The target is the chemotaxis protein CheW from Peribacillus tepidiphilus.

Target sequence: MAKQLVIQVGQVEFGISINHVISIEKMVTPSPLPLMPEYFMGLVDIRQKIVPLIDMNGILYNKKTKITDNTRLVIIDIDNLPIALIVDEAKEIIIIDSQEIKPLQSLLTTDTSFFEGVVRLNHRLVSLIDIKKLLNGLTNLEQIREQVSLYQS

Starting minibinder sequence: MSEIELIREALKKYKGIDDEEAEELVLKAYEAYKEDFVGELGMSDEELIEELAIDVEEYVEENGGKIKDLDDFEKAMDNSYNVYKYFYEN

This is the structural model for those sequences.
């Protein structure tokens, strides 16, 4: 049994382990920085901590999230770095049996190692992702850590 | 029914986990979270215990049927229950 947070990113519902989710917040306006990757929207103040804001549509689809009343920030902890993820919606908690996960067929040469599989829920498909692996795979992660350190103190 | 009897019932529901160490872990987590979820948010004691039993089952499965270092479990629990609180409040 595993607990997953269901998030909407583009046309797909993704499941991420709630064990890595620090909080869910409403969208706030970031302070942008120059010379950062396109998916990096800037820095935000979350509960008196400076947190990088990253667009999940930017990471997955090379697009910007359209901000609506449903837009949420999902705060993920990555090796003591909280990261705010823009998602189109934070929908629900589901509990899944790992035996019901259907693996995705993918080539080892594709950068999809963070996909854990798919679960069918009634008439929905939820794509399970390892959010830690996805974010640790970002080529600019150390640049982001450096910027947070400069503005934190 | 006492909290320990509820815990034993919940763990048996999830493939017959009847380990005294698992029961103690659920009880410890229940004592840590009951004020926030039962007292303030109106979750029933049984609901909270059932959810915690699922969390302990997941932890035990990920650790090869053993209970080891609890620091990672406690951090994961804090994170997980912040998400529950969000959905209870909204």
């Amino acid at each position: 049994m595993a607990k997953q947070l269901v998030i909407q990113v583009g046309q797909v519902e993704f499941g991420i382990s709630i064990n890595h989710v620090i909080s869910i917040e409403k969208m706030v306006t970031p302070s942008p920085l120059p010379l950062m990757p396109e998916y990096f929207m800037g820095l935000v103040d979350i509960r008196q901590k400076i947190v990088p804001l990253i667009d999940m549509n930017g990471i997955l689809y090379n697009k910007k999230t359209k901000i609506t009343d449903n837009t949420r920030l999902v705060i993920i902890d990555i090796d003591n770095l909280p990261i705010a993820l823009i998602v189109d919606e934070a929908k629900e908690i589901i509990i899944i049996d790992s035996q019901e996960i259907k693996p995705l067929q993918s080539l080892l040469t594709t950068d999809t190692s963070f996909f854990e599989g798919v679960v069918r829920l009634n008439h929905r498909l939820v794509s399970l992702i390892d959010i830690k692996k996805l974010l640790n795979g970002l080529t600019n992660l150390e640049q982001i850590r450096e910027q947070v350190s400069l503005y934190q103190s | 029914m006492s909290e320990i009897e509820l815990i034993r019932e919940a763990l048996k529901k999830y493939k017959g986990i009847d380990d005294e160490e698992a029961e103690e872990l659920v009880l410890k987590a229940y004592e840590a979270y009951k004020e926030d979820f039962v007292g303030e948010l109106g979750m029933s004691d049984e609901e909270l215990i059932e959810e915690l039993a699922i969390d302990v089952e997941e932890y035990v499965e990920e650790n090869g049927g053993k209970i080891k270092d609890l620091d990672d479990f406690e951090k994961a629990m804090d994170n997980s229950y912040n998400v529950y609180k969000y959905f209870y409040e909204n």

Every structure and binding effect here comes from computer prediction, and none is measured.

Q: Binder Tyr14, in a loop, grazes target Met1, while Met77 in helix 4 has no lasting target contact. Could you tell me whether Y14Q with M77V is likely to hurt the interaction?

A: No, it should help, and this candidate becomes the best design so far. Gln14 and binder Ile54 settle against target Met1, and binder Ser80 gains a hydrogen bond to target Lys3. Val77 stays out of contact. A snugger fit at the target's N-terminus may explain the gain.

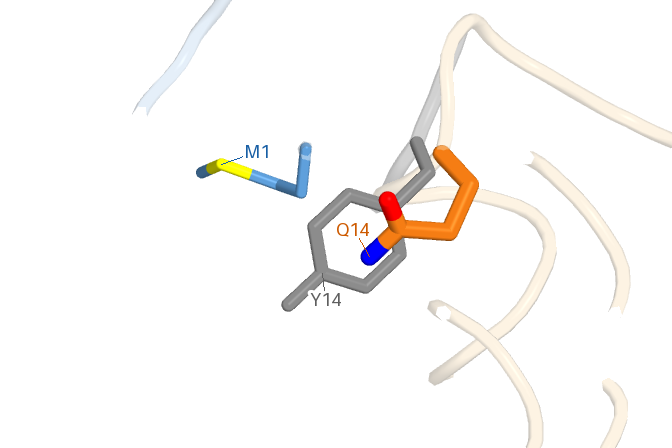
Y14Q near target Met1, with the old binder overlaid on the new pose; close-ups show old side chains gray, new ones orange and target residues blue. In every panel, a dashed line is a polar contact in that particular model; the description keeps to bonds found in a majority of the models.

Q: In binder helix 3, Asp55 forms a salt bridge with target Lys3 and Glu58 rests against target Ala2. How would you rate D55K with E58Y?

A: Very harmful, most likely. No reliable binding pose emerges. Removing acids and placing a positive charge beside Lys3 plausibly turns attraction into repulsion.

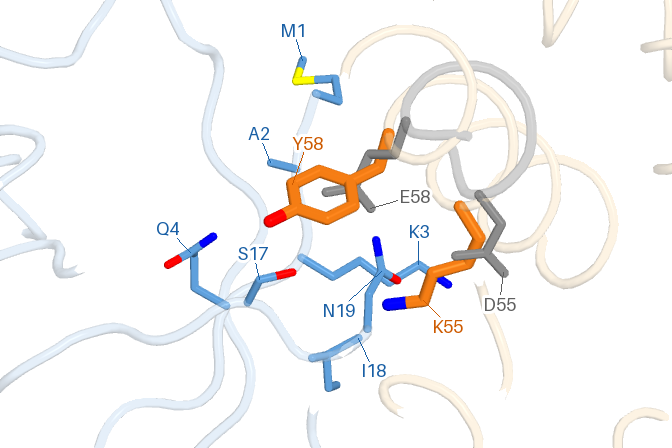
D55K and E58Y overlaid on the earlier pose, near target Ala2, Lys3 and Asn19.

Q: Binder Glu57 in helix 3 brushes target Met1; Asn79 in helix 4 hydrogen-bonds to the target's Asn19 backbone and touches its Val21. Does E57F with N79L enhance binding?

A: No, predicted binding falls sharply. Phe57 lies against Met1, but Leu79 only skims target Lys3, and binder Ser80 loses its bond to that lysine. Leucine's inability to replace the amide's hydrogen bond may contribute.

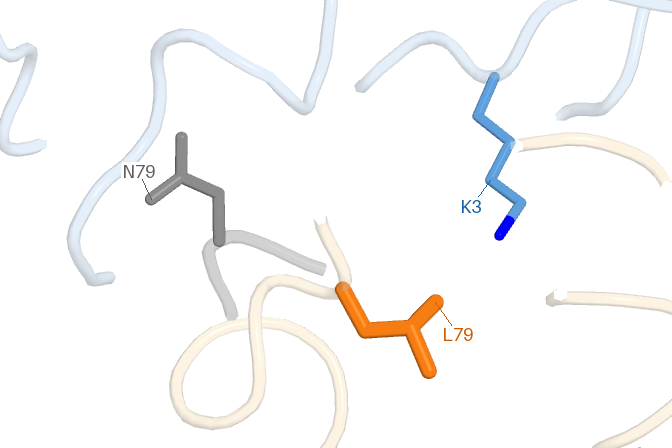
N79L and target Lys3, with the old binder overlaid on the new pose.

Q: Binder Glu57 and Ala76, the latter in helix 4, lightly touch target Met1 and Asn19, respectively. Would swapping the best design so far for the E57L, A76V candidate improve our hit?

A: No, it is a predicted setback. Leu57 makes no lasting contact, and Val76 still only grazes Asn19. The added hydrophobic surface seems to buy nothing.

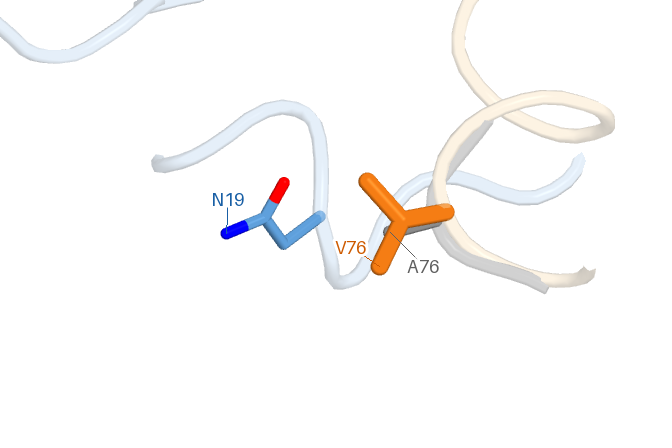
A76V beside target Asn19.

Q: Binder Asp55 pairs with target Lys3, while Tyr86 in helix 4 leans on target Ile24 and hydrogen-bonds to target Arg72. Would you estimate that D55N with Y86F improves, impairs or maintains binding?

A: It likely impairs it severely, leaving no trustworthy pose. Both substitutions roughly preserve shape, but one removes a charge and the other a hydroxyl, suggesting that polar chemistry matters here.

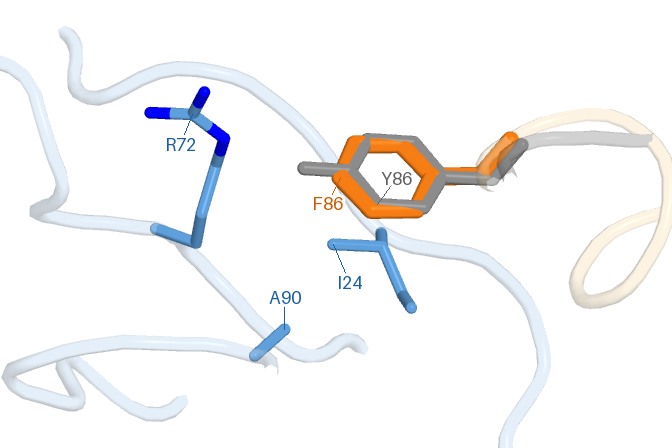
Y86F with target Ile24, Arg72 and Ala90.

Q: In binder helix 4, Ala76 brushes target Asn19 and Tyr84 sits against target Ile93. Could you say whether A76Y with Y84T is likely to hurt the interaction?

A: Yes, it likely hurts badly. Tyr76 makes fuller contact with Asn19, but Thr84 scarcely reaches Ile93. Threonine may be too short, or the ring at 76 too bulky.

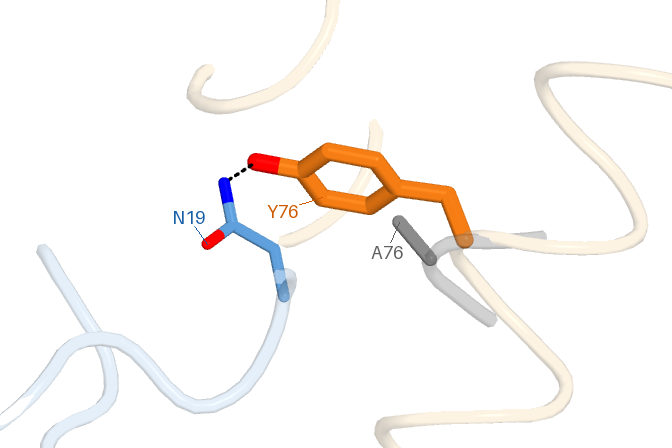
A76Y beside target Asn19.

Q: Binder Glu58 touches target Ala2, and binder Tyr84 touches target Ile93. How does E58M with Y84F rate?

A: Harmful, most likely. Met58 spreads across target Met1, Ala2 and Lys3, while Phe84 only grazes Ile93. Binder Gln14 leaves Met1, and binder Glu51 loses its packing and backbone hydrogen bond with Lys3. The methionine may gain contact at its neighbours' expense.

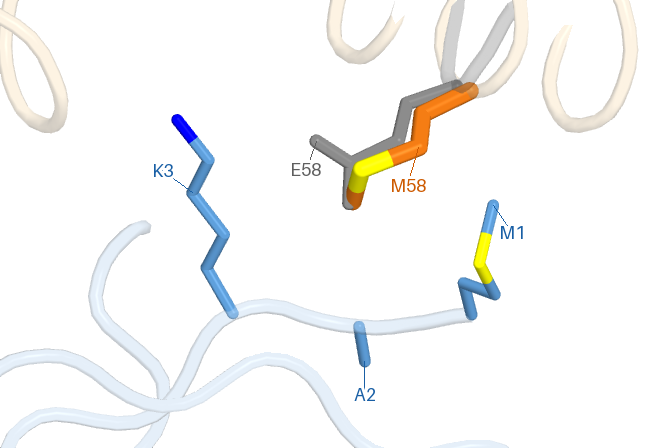
E58M with target Met1, Ala2 and Lys3, with the old binder overlaid on the new pose.

Q: In binder helix 3, Glu51 meets target Lys3 through packing, a salt bridge and a backbone hydrogen bond; Val56 has no lasting target contact. Does E51D with V56L enhance binding?

A: Yes, it enhances predicted binding and becomes the best design so far. Asp51 gives up only the backbone bond, and Leu56 stays off the interface. Binder Glu57 now hydrogen-bonds to the target's Met1 backbone, Glu58 touches its Asn19, and Glu62 hydrogen-bonds to its His20. Either substitution might be reseating the helix.

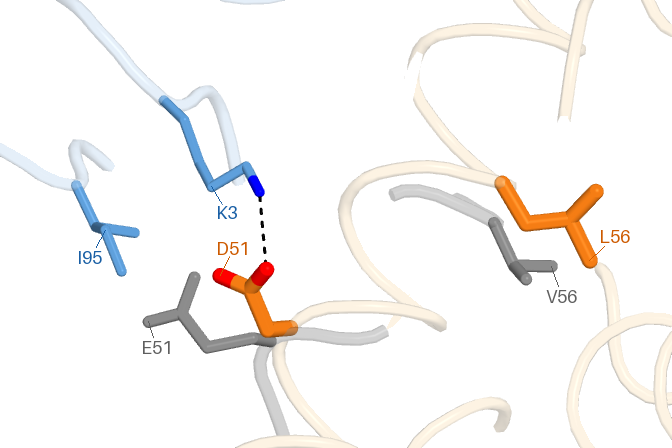
E51D and V56L, with target Lys3 and Ile95.

Q: Binder Tyr84 now hydrogen-bonds to target Lys3 and touches target Ile93, while Tyr86 engages target Ile24 and Arg72. Would switching to the Y84F, Y86W candidate improve our hit?

A: No, a large setback is predicted. Phe84 contacts Lys3 and Ile93, and Trp86 covers Ile24, Arg72 and target Ala90, but neither keeps its hydrogen bond. Binder Asn82 also loses one to the target's Ile22 backbone. Aromatic packing apparently cannot make up for these losses.

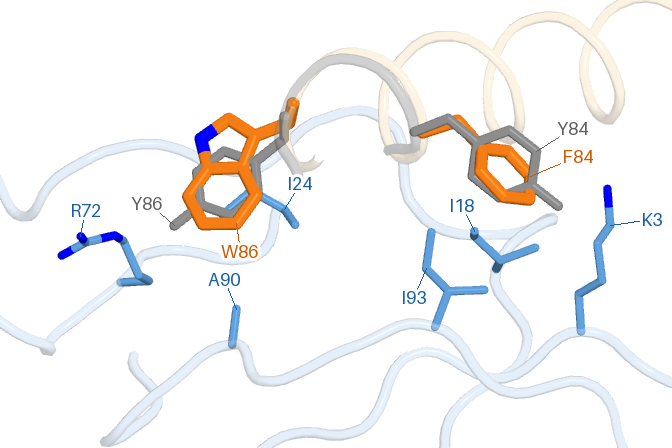
Y84F and Y86W with target Lys3, Ile24, Arg72 and Ile93.

Q: Binder Glu62, Tyr84 and Tyr86 hydrogen-bond to target His20, Lys3 and Arg72, respectively. What is your estimate for E62R, Y84L and Y86R together?

A: They likely impair binding greatly, and no dependable pose is found. The original hydrogen-bonding groups are gone, and Arg86 would face the like charge of Arg72.

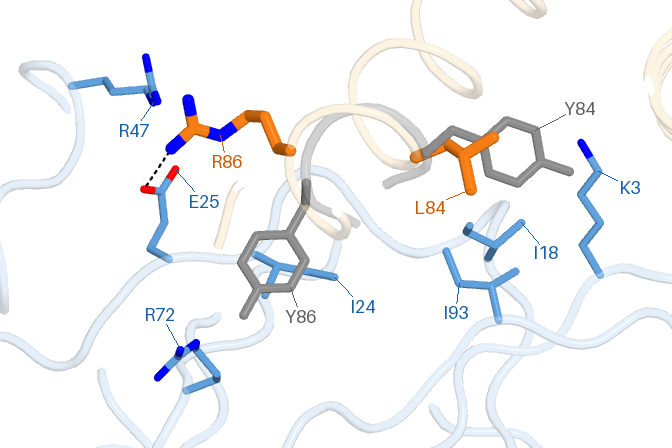
Y84L and Y86R with target Lys3, Ile24, Arg72 and Ile93.

Q: In binder helix 4, Ser80 hydrogen-bonds to target Lys3 and Tyr86 to target Arg72. Could you tell me whether S80V with Y86F is likely to hurt the interaction?

A: Yes, it likely hurts a great deal. Val80 only skims Lys3 and target Ile18, while Phe86 touches Arg72 and target Ile24 without a hydrogen bond. Binder Glu58 and Glu62 also release target Asn19 and His20. The missing hydroxyls are plausible causes.

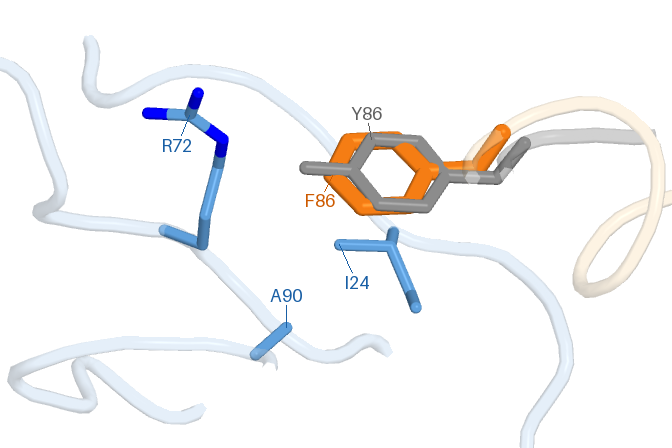
Y86F with target Ile24, Arg72 and Ala90.

Q: Binder Lys15, in a loop, hydrogen-bonds to target Ser98. Binder Asn79 bonds to the target's Asn19 backbone, and Val83 in helix 4 nestles among its Ile18, Val21 and Ile93. How would you rate K15F, N79I and V83T?

A: Very harmful, most likely. Phe15 loses contact, Ile79 trades its bond for packing against Ile18, and Thr83 retains only Ile93. Polar threonine probably suits this hydrophobic patch poorly, though all three substitutions sacrifice something.

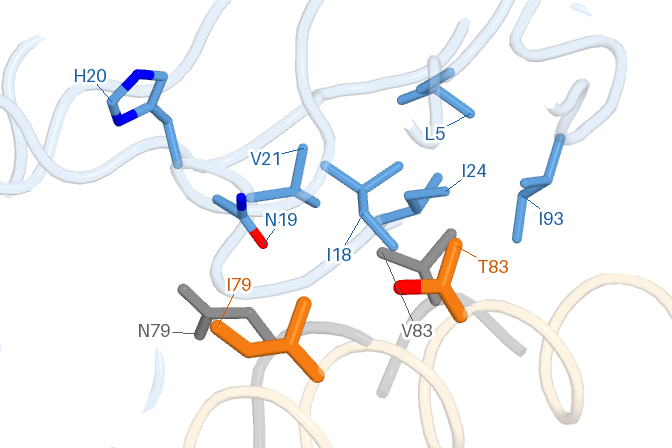
N79I and V83T with target Ile18, Asn19, Val21 and Ile93.

Q: Binder Asp51 and Asp55 both form salt bridges with target Lys3. Does D51E with D55L enhance binding?

A: No, binding is predicted to drop steeply. Glu51 keeps its bridge, but Leu55 merely brushes target Ile18 and Asn19. Binder Glu57 and Ser80 lose their bonds to target Met1 and Lys3. Taking an acid from Lys3 without supplying another may be costly.

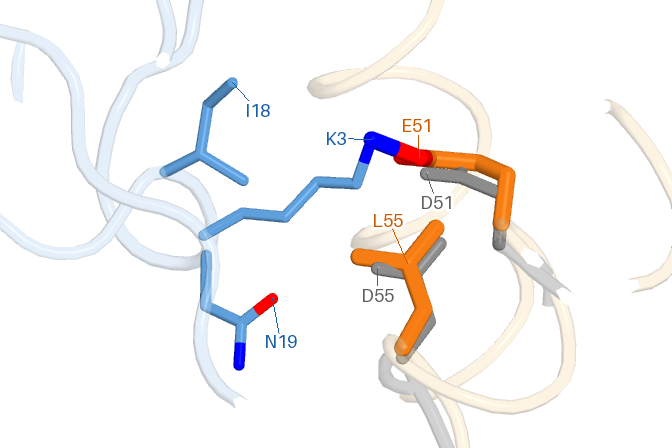
D51E and D55L with target Lys3, Ile18 and Asn19.

Q: Binder Asp55 pairs with target Lys3, Ala76 grazes target Asn19, and Tyr84 bonds to Lys3 while touching target Ile93. Would adopting D55M, A76I and Y84E improve our hit?

A: Yes, it is a predicted improvement and becomes the best design so far. Met55 lies along Lys3 and target Ile18 and makes a backbone hydrogen bond with Asn19, which Ile76 now contacts more fully. Glu84 forms a salt bridge with Lys3 and still touches Ile93. Moving the acid from 55 to 84 may free position 55 for packing, which would fit the earlier losses there, though no substitution is tested alone.

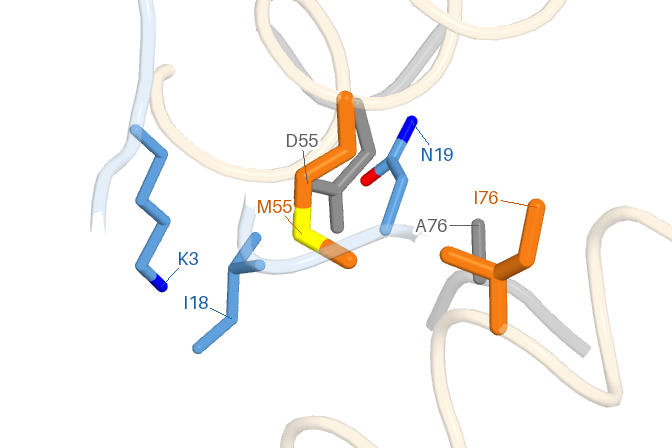
D55M and A76I with target Lys3, Ile18 and Asn19.

Q: Binder Glu84 engages target Lys3 and Ile93, and Tyr86 engages target Ile24 and Arg72. Do you estimate that E84D with Y86E improves, impairs or maintains binding?

A: It likely impairs it heavily, with no credible pose. Aspartate may lack the reach needed at 84, while Glu86, despite complementing arginine's charge, has no ring to set against Ile24.

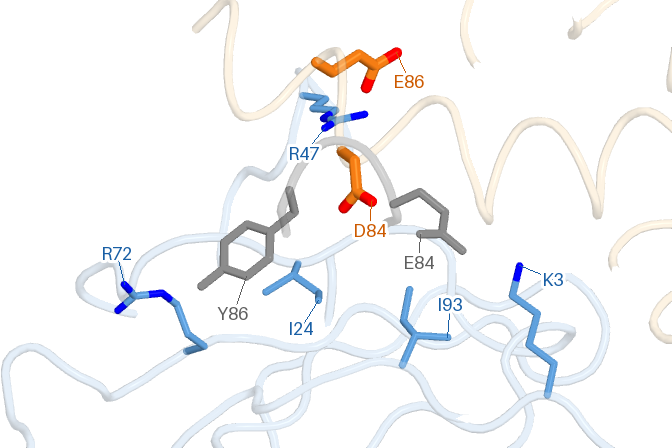
E84D and Y86E overlaid on the earlier pose, with target Lys3, Ile24, Arg72 and Ile93.

Q: Which design comes out best overall?

A: The one carrying Y14Q, E51D, D55M, V56L, A76I, M77V and Y84E. It is predicted to bind far better than the start, with a confidently modelled interface.

Final sequence: MSEIELIREALKKQKGIDDEEAEELVLKAYEAYKEDFVGELGMSDEELIEDLAIMLEEYVEENGGKIKDLDDFEKIVDNSYNVEKYFYEN

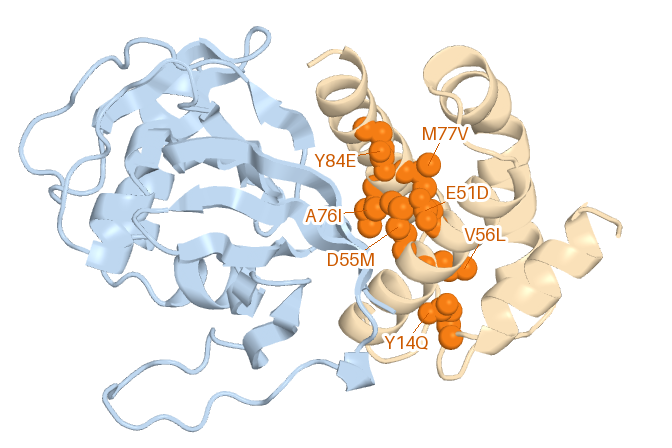
The final complex, with the target pale blue, the binder pale orange and side chains that differ from the start as orange spheres.

Q: What does this target want from a binder?

A: The predictions favor acids around target Lys3, supplied by binder Asp51 and Glu84, with hydrophobic packing alongside. Binder Ile54 covers the target's Met1, Ala2 and Ile95, Val83 meets its Ile18, Val21 and Ile93, and Phe87, never varied, spans its Leu5, Ile24 and Ala90 through Ile93. Binder Met55 and Ile76 suit the area around target Asn19, at least when paired with Glu84.

They also favor keeping binder Tyr86, with a ring for target Ile24 and a hydroxyl for target Arg72, along with Asn79 and the hydrogen-bonding Glu58 and Glu62. Every candidate replacing Tyr86 or Asn79 fares far worse, though always with other substitutions present. The modelled results argue against positive charges facing target Lys3 or Arg72, short side chains at binder position 84, and removing an acid near Lys3 without replacing it.